The target was the protein Propeptide PepSY amd peptidase M4 from Rhizobium, or possibly one domain of it.

Target sequence: MMIAGSTLTLLLMVAAHSPASADADNRPRHEQDMERQRIRDDVERGVTKSLATLRQIVLARVAGQIVSTKPDREDDRLIYEFRILRDDNRMIEVEVDAASGDILEIENE

Starting nanobody, numbered sequentially along the chain: QVQLVESGGGLVQAGGSLRLSCAASGFTIKAGAMAWYRQAPGKEREWVAAIIRDGSLTKYADSVKGRFTISRDNAKNTVYLQMNSLKPEDTAVYYCYVSADVKYWGQGTQVTVSA

Co-folded model of the target and the binder:
């Protein structure tokens, strides 16, 4: 296996006390359930790609292991934020449009 | 023994076409997403294109959209990159990559586009 060398450019962050998924879980339970159902319905209707499909494209784009996945709704647009641990122990964030599978942003942490 | 072997590289004039092939042995590619990367002298390796396991979703770097097409033939255990309207800035070593339970890189094939 060949590992492409990378340099980090920091753009991030300020600590939250919980890692990546705390923001997704802060909503009232009812709103979380409705959002999960909307996501399932949209995949079933073909409006968005399944998470399994999006993980494939992300891992083909950024070599490593996905360590977290966070859905985020921006103006009715579903975005997935993936955090990927590379073999060199650097963390990469990748934002993906769930409808198109387009990679919107790649950011070193 | 597991390997990915690229072929089809060479020298071509700007505006020309090449078709790269990447044949897998020792494993089947249908288990993973496939990608092409390239590395020009003095530059970092950059992603070019990706295709998921069943071939139904493809993605391209902006610099190659509309000119390159990735495809796969799982029965032949092979992934392809059709490169049209080649430019000198496409000159690079092209690498095949698979992301499955494990990750494999090919050895690379040189593509040289002369002005």
């Amino acid at each position: 296996m060949m590992i492409a060398g990378s340099t980090l450019t920091l753009l991030l962050m300020v600590a939250a006390h919980s890692p990546a998924s705390a923001d997704a879980d802060n909503r009232p339970r009812h709103e979380q359930d409705m959002e999960r159902q909307r996501i399932r319905d949209d995949v079933e209707r073909g409006v968005t790609k399944s998470l399994a499909t999006l993980r494939q494209i992300v891992l083909a784009r950024v070599a490593g292991q996905i360590v977290s996945t966070k859905p985020d709704r921006e103006d009715d647009r579903l975005i997935y934020e993936f955090r990927i641990l590379r073999d060199d122990n650097r963390m990469i964030e990748v934002e993906v449009d769930a409808a198109s599978g387009d990679i919107l942003e790649i950011e070193n942490e | 023994q597991v390997q990915l072997v690229e072929s089809g590289g060479g020298l071509v004039q700007a505006g020309g076409s090449l078709r790269l092939s990447c044949a897998a042995s020792g494993f089947t590619i249908k288990a993973g997403a496939m990608a092409w990367y390239r590395q020009a002298p003095g530059k970092e390796r950059e992603w070019v294109a990706a295709i998921i396991r069943d071939g139904s979703l493809t993605k391209y770097a902006d610099s190659v959209k509309g000119r390159f097409t990735i495809s796969r033939d799982n029965a032949k255990n092979t992934v392809y990159l059709q490169m049209n309207s080649l430019k000198p800035e496409d000159t690079a070593v092209y690498y095949c990559y698979v992301s499955a339970d494990v990750k494999y890189w090919g050895q690379g094939t040189q593509v040289t586009v002369s002005a």

Every structure and outcome here was predicted by computer rather than measured in an assay.

The first candidate carried p.Leu57Ser in CDR2, replacing a leucine that packed against target Lys49. It was expected to be a much weaker binder than the starting design, which remained the reference. No reliable bound arrangement emerged, perhaps because small, polar serine could not replace leucine's hydrophobic surface.

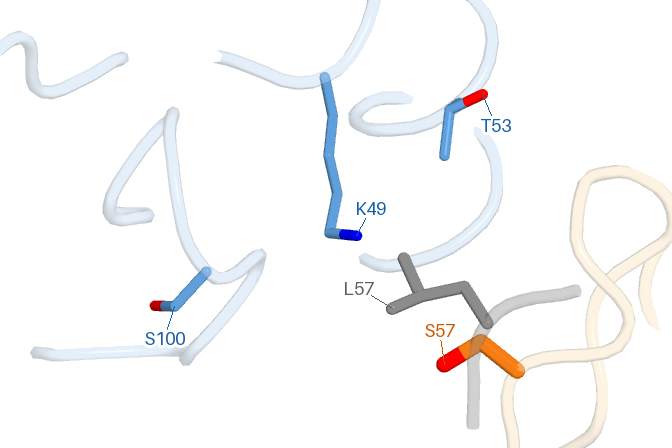
The p.Leu57Ser site with target Lys49, Thr53 and Ser100, showing the old side chain in gray, the new one in orange and target residues in blue. Dashes in these pictures mark polar contacts in a single prediction; the description keeps to bonds found in a majority of the models.

Next, p.Ile52Val shortened a CDR2 side chain resting on Gln56 and Ile57 in the target's helix. The edit was predicted to be beneficial, and this candidate became the reference. Valine kept both contacts, while binder Leu57 lost touch with target Lys49. One carbon fewer may have let the loop fit the helix more comfortably.

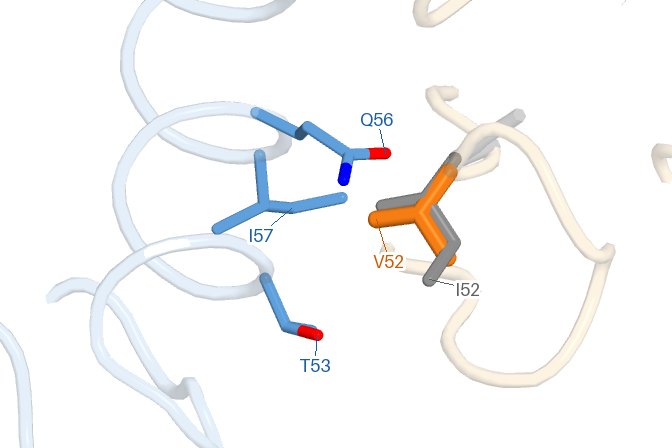
The p.Ile52Val site with target Thr53, Gln56 and Ile57.

Two CDR2 edits followed, p.Ala50Gly and p.Leu57Ile. The alanine grazed target Ile57 and Ala60, and the leucine now lay against target Thr53 and Ile57. Expected to be a stronger binder, this candidate became the reference. Gly50 only brushed target Ala60, and the new isoleucine packed on target Lys49 and Ile57. Binder Ala33 shifted its packing to target Leu59 and Ala60 and gained a backbone hydrogen bond to Gln56, while binder Ala35 and Tyr37 lost contacts with Ala60. The helix apparently settled differently, though neither edit could be credited alone.

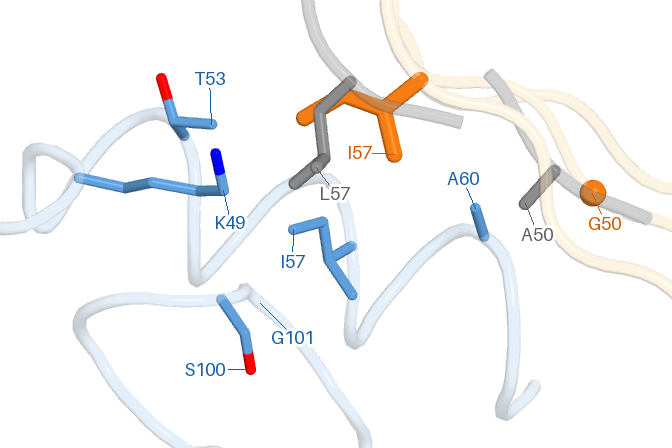
The p.Ala50Gly and p.Leu57Ile sites with target Lys49, Thr53, Ile57 and Ala60.

The pair p.Ala33Gly and p.Ile57Trp altered that CDR1 alanine on the helix and the isoleucine touching target Lys49 and Ile57. Together they were predicted to be strongly deleterious. Tryptophan reached target Ile57, Ala60, Gly101 and Ile103, but Gly33 scarcely met the helix, and binder Tyr37, Arg53 and Lys59 each lost a contact. The bulky ring or the missing methyl may have unsettled the fit.

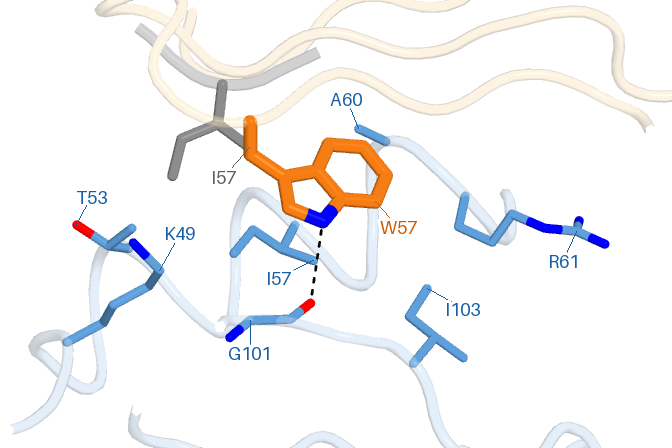
The p.Ile57Trp site with target Lys49, Ile57, Ala60, Gly101 and Ile103.

With p.Gly50Met, a long side chain was added where the binder had only skimmed target Ala60. A much weaker binder was expected, and no dependable complex was modelled. There was probably too little room for methionine so close to the helix.

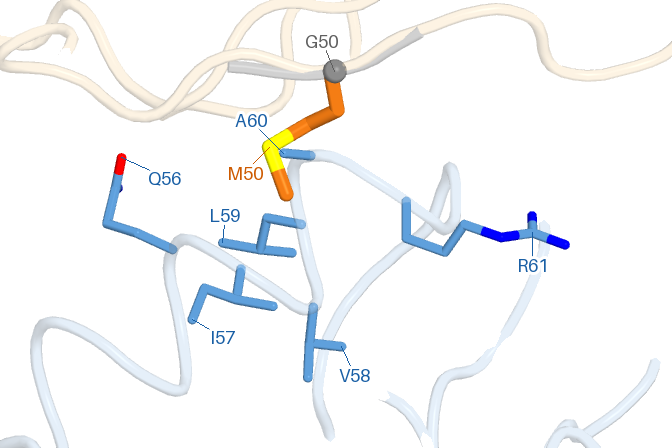
The p.Gly50Met variant overlaid on the reference pose, with target Ile57, Ala60 and Arg61.

The edit p.Val52Phe put an aromatic ring in place of the valine touching target Gln56 and Ile57. It was predicted to be highly deleterious. The binder's placement became uncertain, suggesting that a site suited to valine could not take the ring.

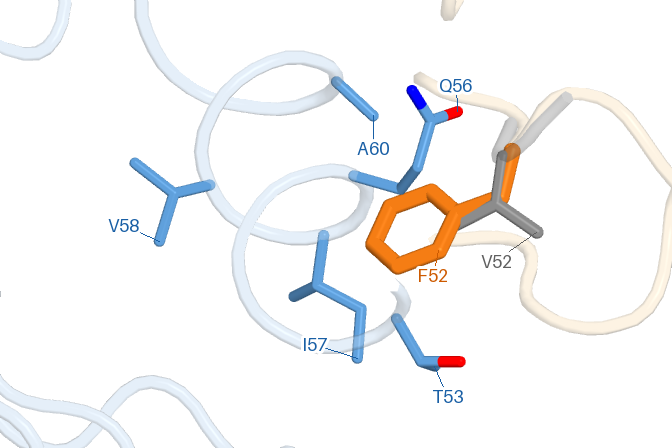
The p.Val52Phe variant overlaid on the reference pose, with target Thr53, Gln56 and Ile57.

Another candidate combined p.Met34Leu in CDR1 with p.Gly50Ile, both at residues in marginal contact with target Ala60. It was expected to be a far weaker binder and had no convincing docked position. Crowding at binder position 50 would agree with the methionine result, although the CDR1 edit may have contributed.

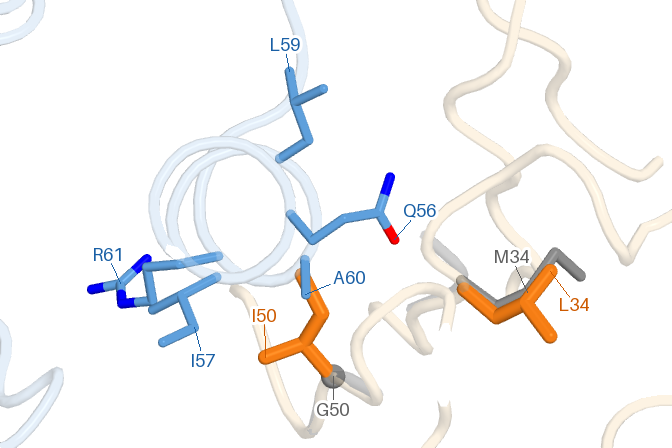
The p.Met34Leu and p.Gly50Ile variant overlaid on the reference pose, with target Gln56, Leu59 and Ala60.

In p.Thr28Ala with p.Ile57Ser, the CDR1 threonine had no consistent target contact, while the isoleucine lay on target Lys49 and Ile57. The combination was predicted to be strongly deleterious. Ala28 also stayed clear of the target, and serine retained only target Ile57. As in the first candidate, lost hydrophobic bulk was the likely cause.

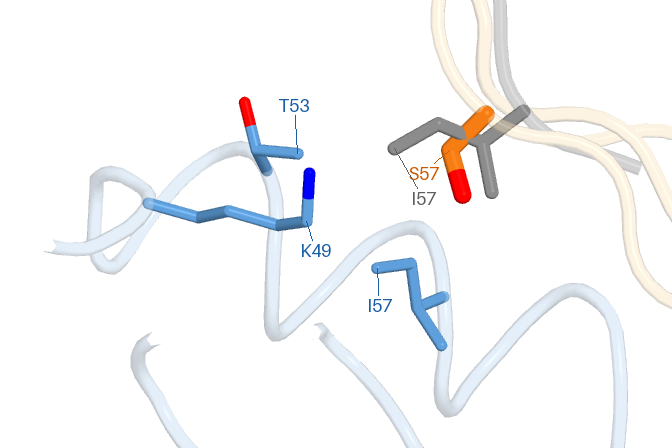
The p.Ile57Ser site with target Lys49, Thr53 and Ile57.

Then p.Ala33Gly was paired with p.Ile51Leu. The alanine engaged target Gln56, Leu59 and Ala60, whereas the CDR2 isoleucine hardly reached Ala60. The expectation was a much weaker binder, with no well-defined binding mode. Glycine may have removed packing and loosened CDR1, but its effect was not isolated.

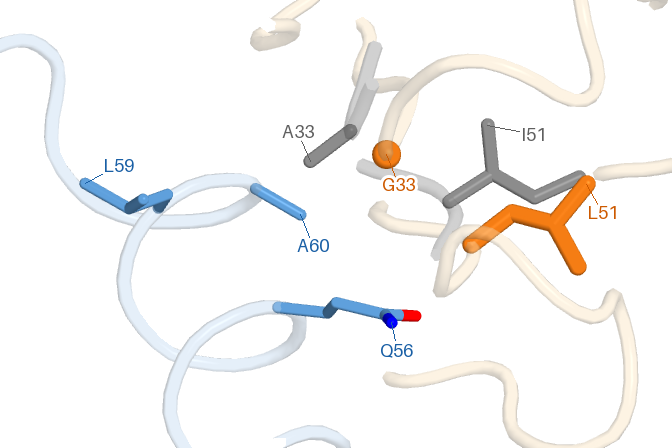
The p.Ala33Gly and p.Ile51Leu sites with target Gln56, Leu59 and Ala60.

The edits p.Gly50Val and p.Ile57Met replaced the glycine beside target Ala60 and the isoleucine against target Lys49 and Ile57. Their joint effect was predicted to be severely deleterious. Valine packed on Ala60, methionine added target Thr53, and binder Tyr37 and Lys59 gained contacts. However, binder Ala33 lost its hydrogen bond and packing, so valine may have propped the helix away from CDR1.

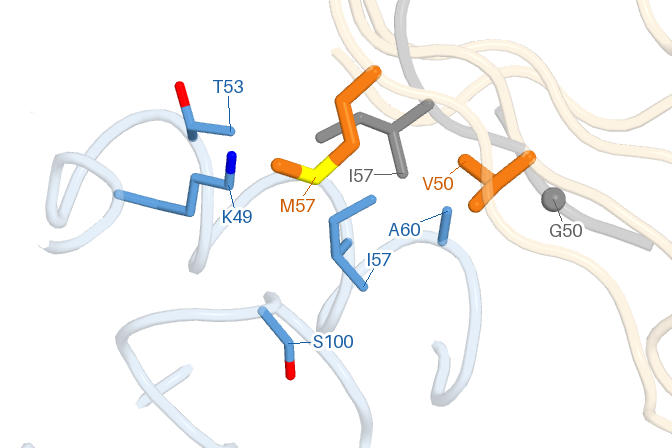
The p.Gly50Val and p.Ile57Met sites with target Lys49, Thr53, Ile57 and Ala60.

A further candidate joined p.Ile57Leu, at the contact with target Lys49 and Ile57, to p.Ser99Pro, at a CDR3 residue against target Leu59. It was expected to be a weaker binder. Proline still touched Leu59, but leucine traded target Lys49 for Thr53, and binder Ala33, Ala35 and Tyr37 reverted to their earlier contacts. This hinted that isoleucine helped set the reference's fit, though proline could also have been responsible.

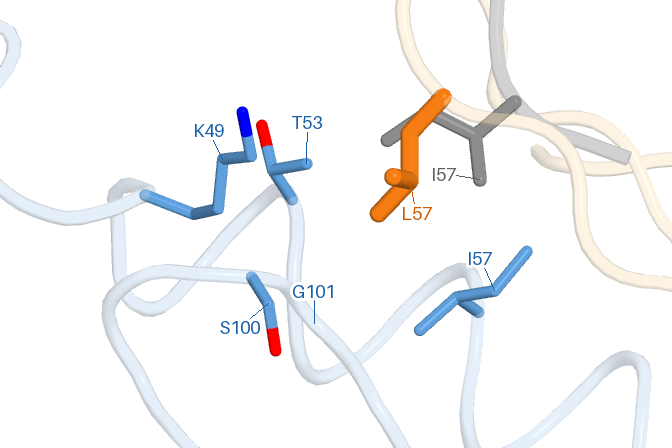
The p.Ile57Leu site with target Lys49, Thr53 and Ile57.

On its own, p.Ser99Thr added a methyl group to the serine beside target Leu59. It was predicted to be deleterious. Threonine kept the same contact, so the contacts offered no explanation.

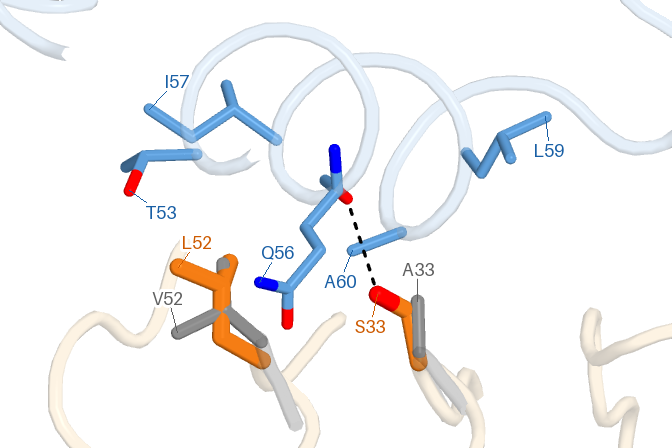
The p.Ser99Thr site with target Leu59 and Gly64.

Correction of this page's order: the following candidate was tried just before p.Ser99Thr, against the same reference. It carried p.Ala33Ser and p.Val52Leu, changing the alanine on target Gln56, Leu59 and Ala60 and the valine on target Gln56 and Ile57. A far weaker binder was expected. Serine hydrogen-bonded to the Gln56 backbone and touched Ala60 but lost Leu59, while leucine kept valine's partners. Added polarity or added bulk could each have disturbed the packing. The two close-ups adjoining this paragraph belong in the opposite order: the preceding one depicts p.Ala33Ser and p.Val52Leu, and the next depicts p.Ser99Thr.

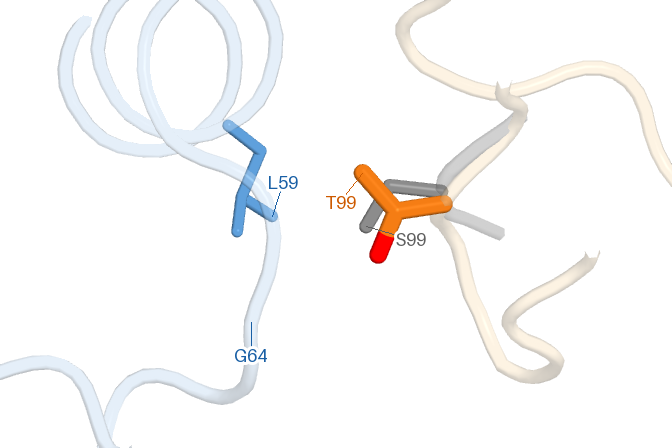
The p.Ser99Thr site with target Leu59 and Gly64.

In CDR3, p.Tyr97Leu replaced a tyrosine that packed on Ala63 and hydrogen-bonded to the Gly64 backbone in the loop after the target's helix. This edit was predicted to be strongly deleterious. Leucine still touched Ala63 but lost the hydrogen bond, suggesting that the ring's reach and hydroxyl mattered.

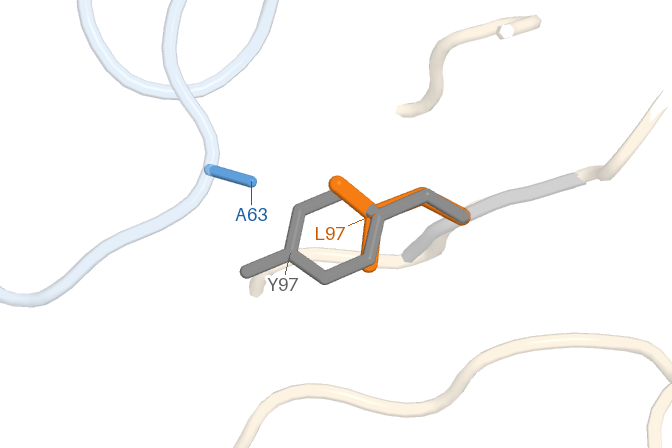
The p.Tyr97Leu site with target Ala63, the old binder overlaid on the new pose.

The CDR1 edits p.Ala33Gly and p.Met34Val changed the alanine engaging target Gln56, Leu59 and Ala60 and the methionine grazing Ala60. The candidate was expected to be a much weaker binder and could not be placed reliably. Every candidate with Gly33 had fared poorly, implicating the lost methyl, although each carried another edit.

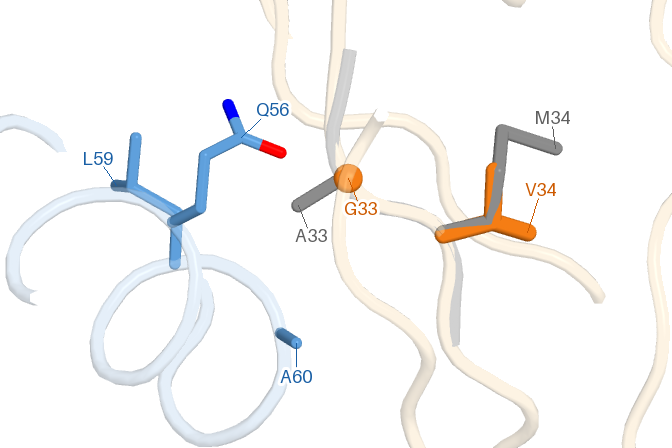
The p.Ala33Gly and p.Met34Val variant overlaid on the reference pose, with target Gln56, Leu59 and Ala60.

The edits p.Ala31His and p.Lys59Gln replaced a CDR1 alanine that brushed target Gln56 and a CDR2 lysine that bonded to the target's Gly101 backbone and formed a salt bridge with Asp102. They were predicted to be beneficial, giving a new reference. Histidine only skimmed Gln56, while glutamine exchanged the lysine's contacts for a hydrogen bond to the target's Ile57 backbone. Holding the helix may have been worth more than the salt bridge, but the edits were not separated.

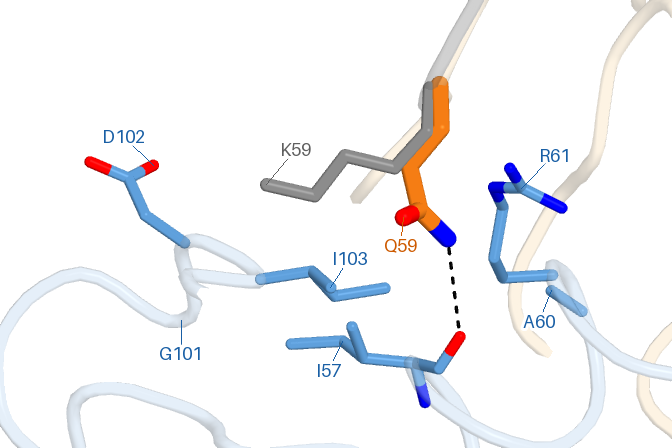
The p.Lys59Gln site with target Ile57, Gly101 and Asp102.

That candidate was the best overall, carrying p.Ala31His, p.Ala50Gly, p.Ile52Val, p.Leu57Ile and p.Lys59Gln. It had a confidently modelled interface and was expected to be a much stronger binder than the start.

Final sequence: QVQLVESGGGLVQAGGSLRLSCAASGFTIKHGAMAWYRQAPGKEREWVAGIVRDGSITQYADSVKGRFTISRDNAKNTVYLQMNSLKPEDTAVYYCYVSADVKYWGQGTQVTVSA

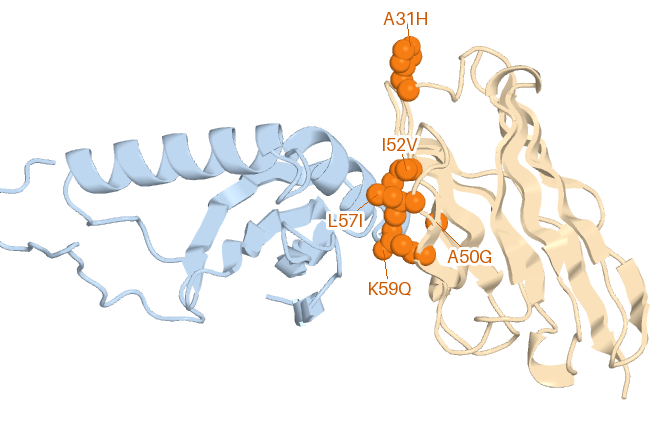
The whole final complex, with the target in pale blue, the binder in pale orange and side chains differing from the start as orange spheres.

The predictions favored a close fit along the target's helix, from Gln56 to Arg61, and the following loop. On the binder, that meant small Ala33 and Gly50 beside the helix, compact Val52 on target Gln56 and Ile57, and a hydrophobic isoleucine at position 57 reaching target Lys49. Binder Tyr37, Trp47, Arg53, Gln59, Tyr97 and Lys103 supplied hydrogen bonds, largely to the target's backbone, though only positions 59 and 97 among these were varied. The predictions disfavored bulk at binder positions 50 and 52, serine at 57, leucine at 97 and threonine at 99. Glycine or serine at 33 and proline at 99 also fared poorly, but only alongside other edits.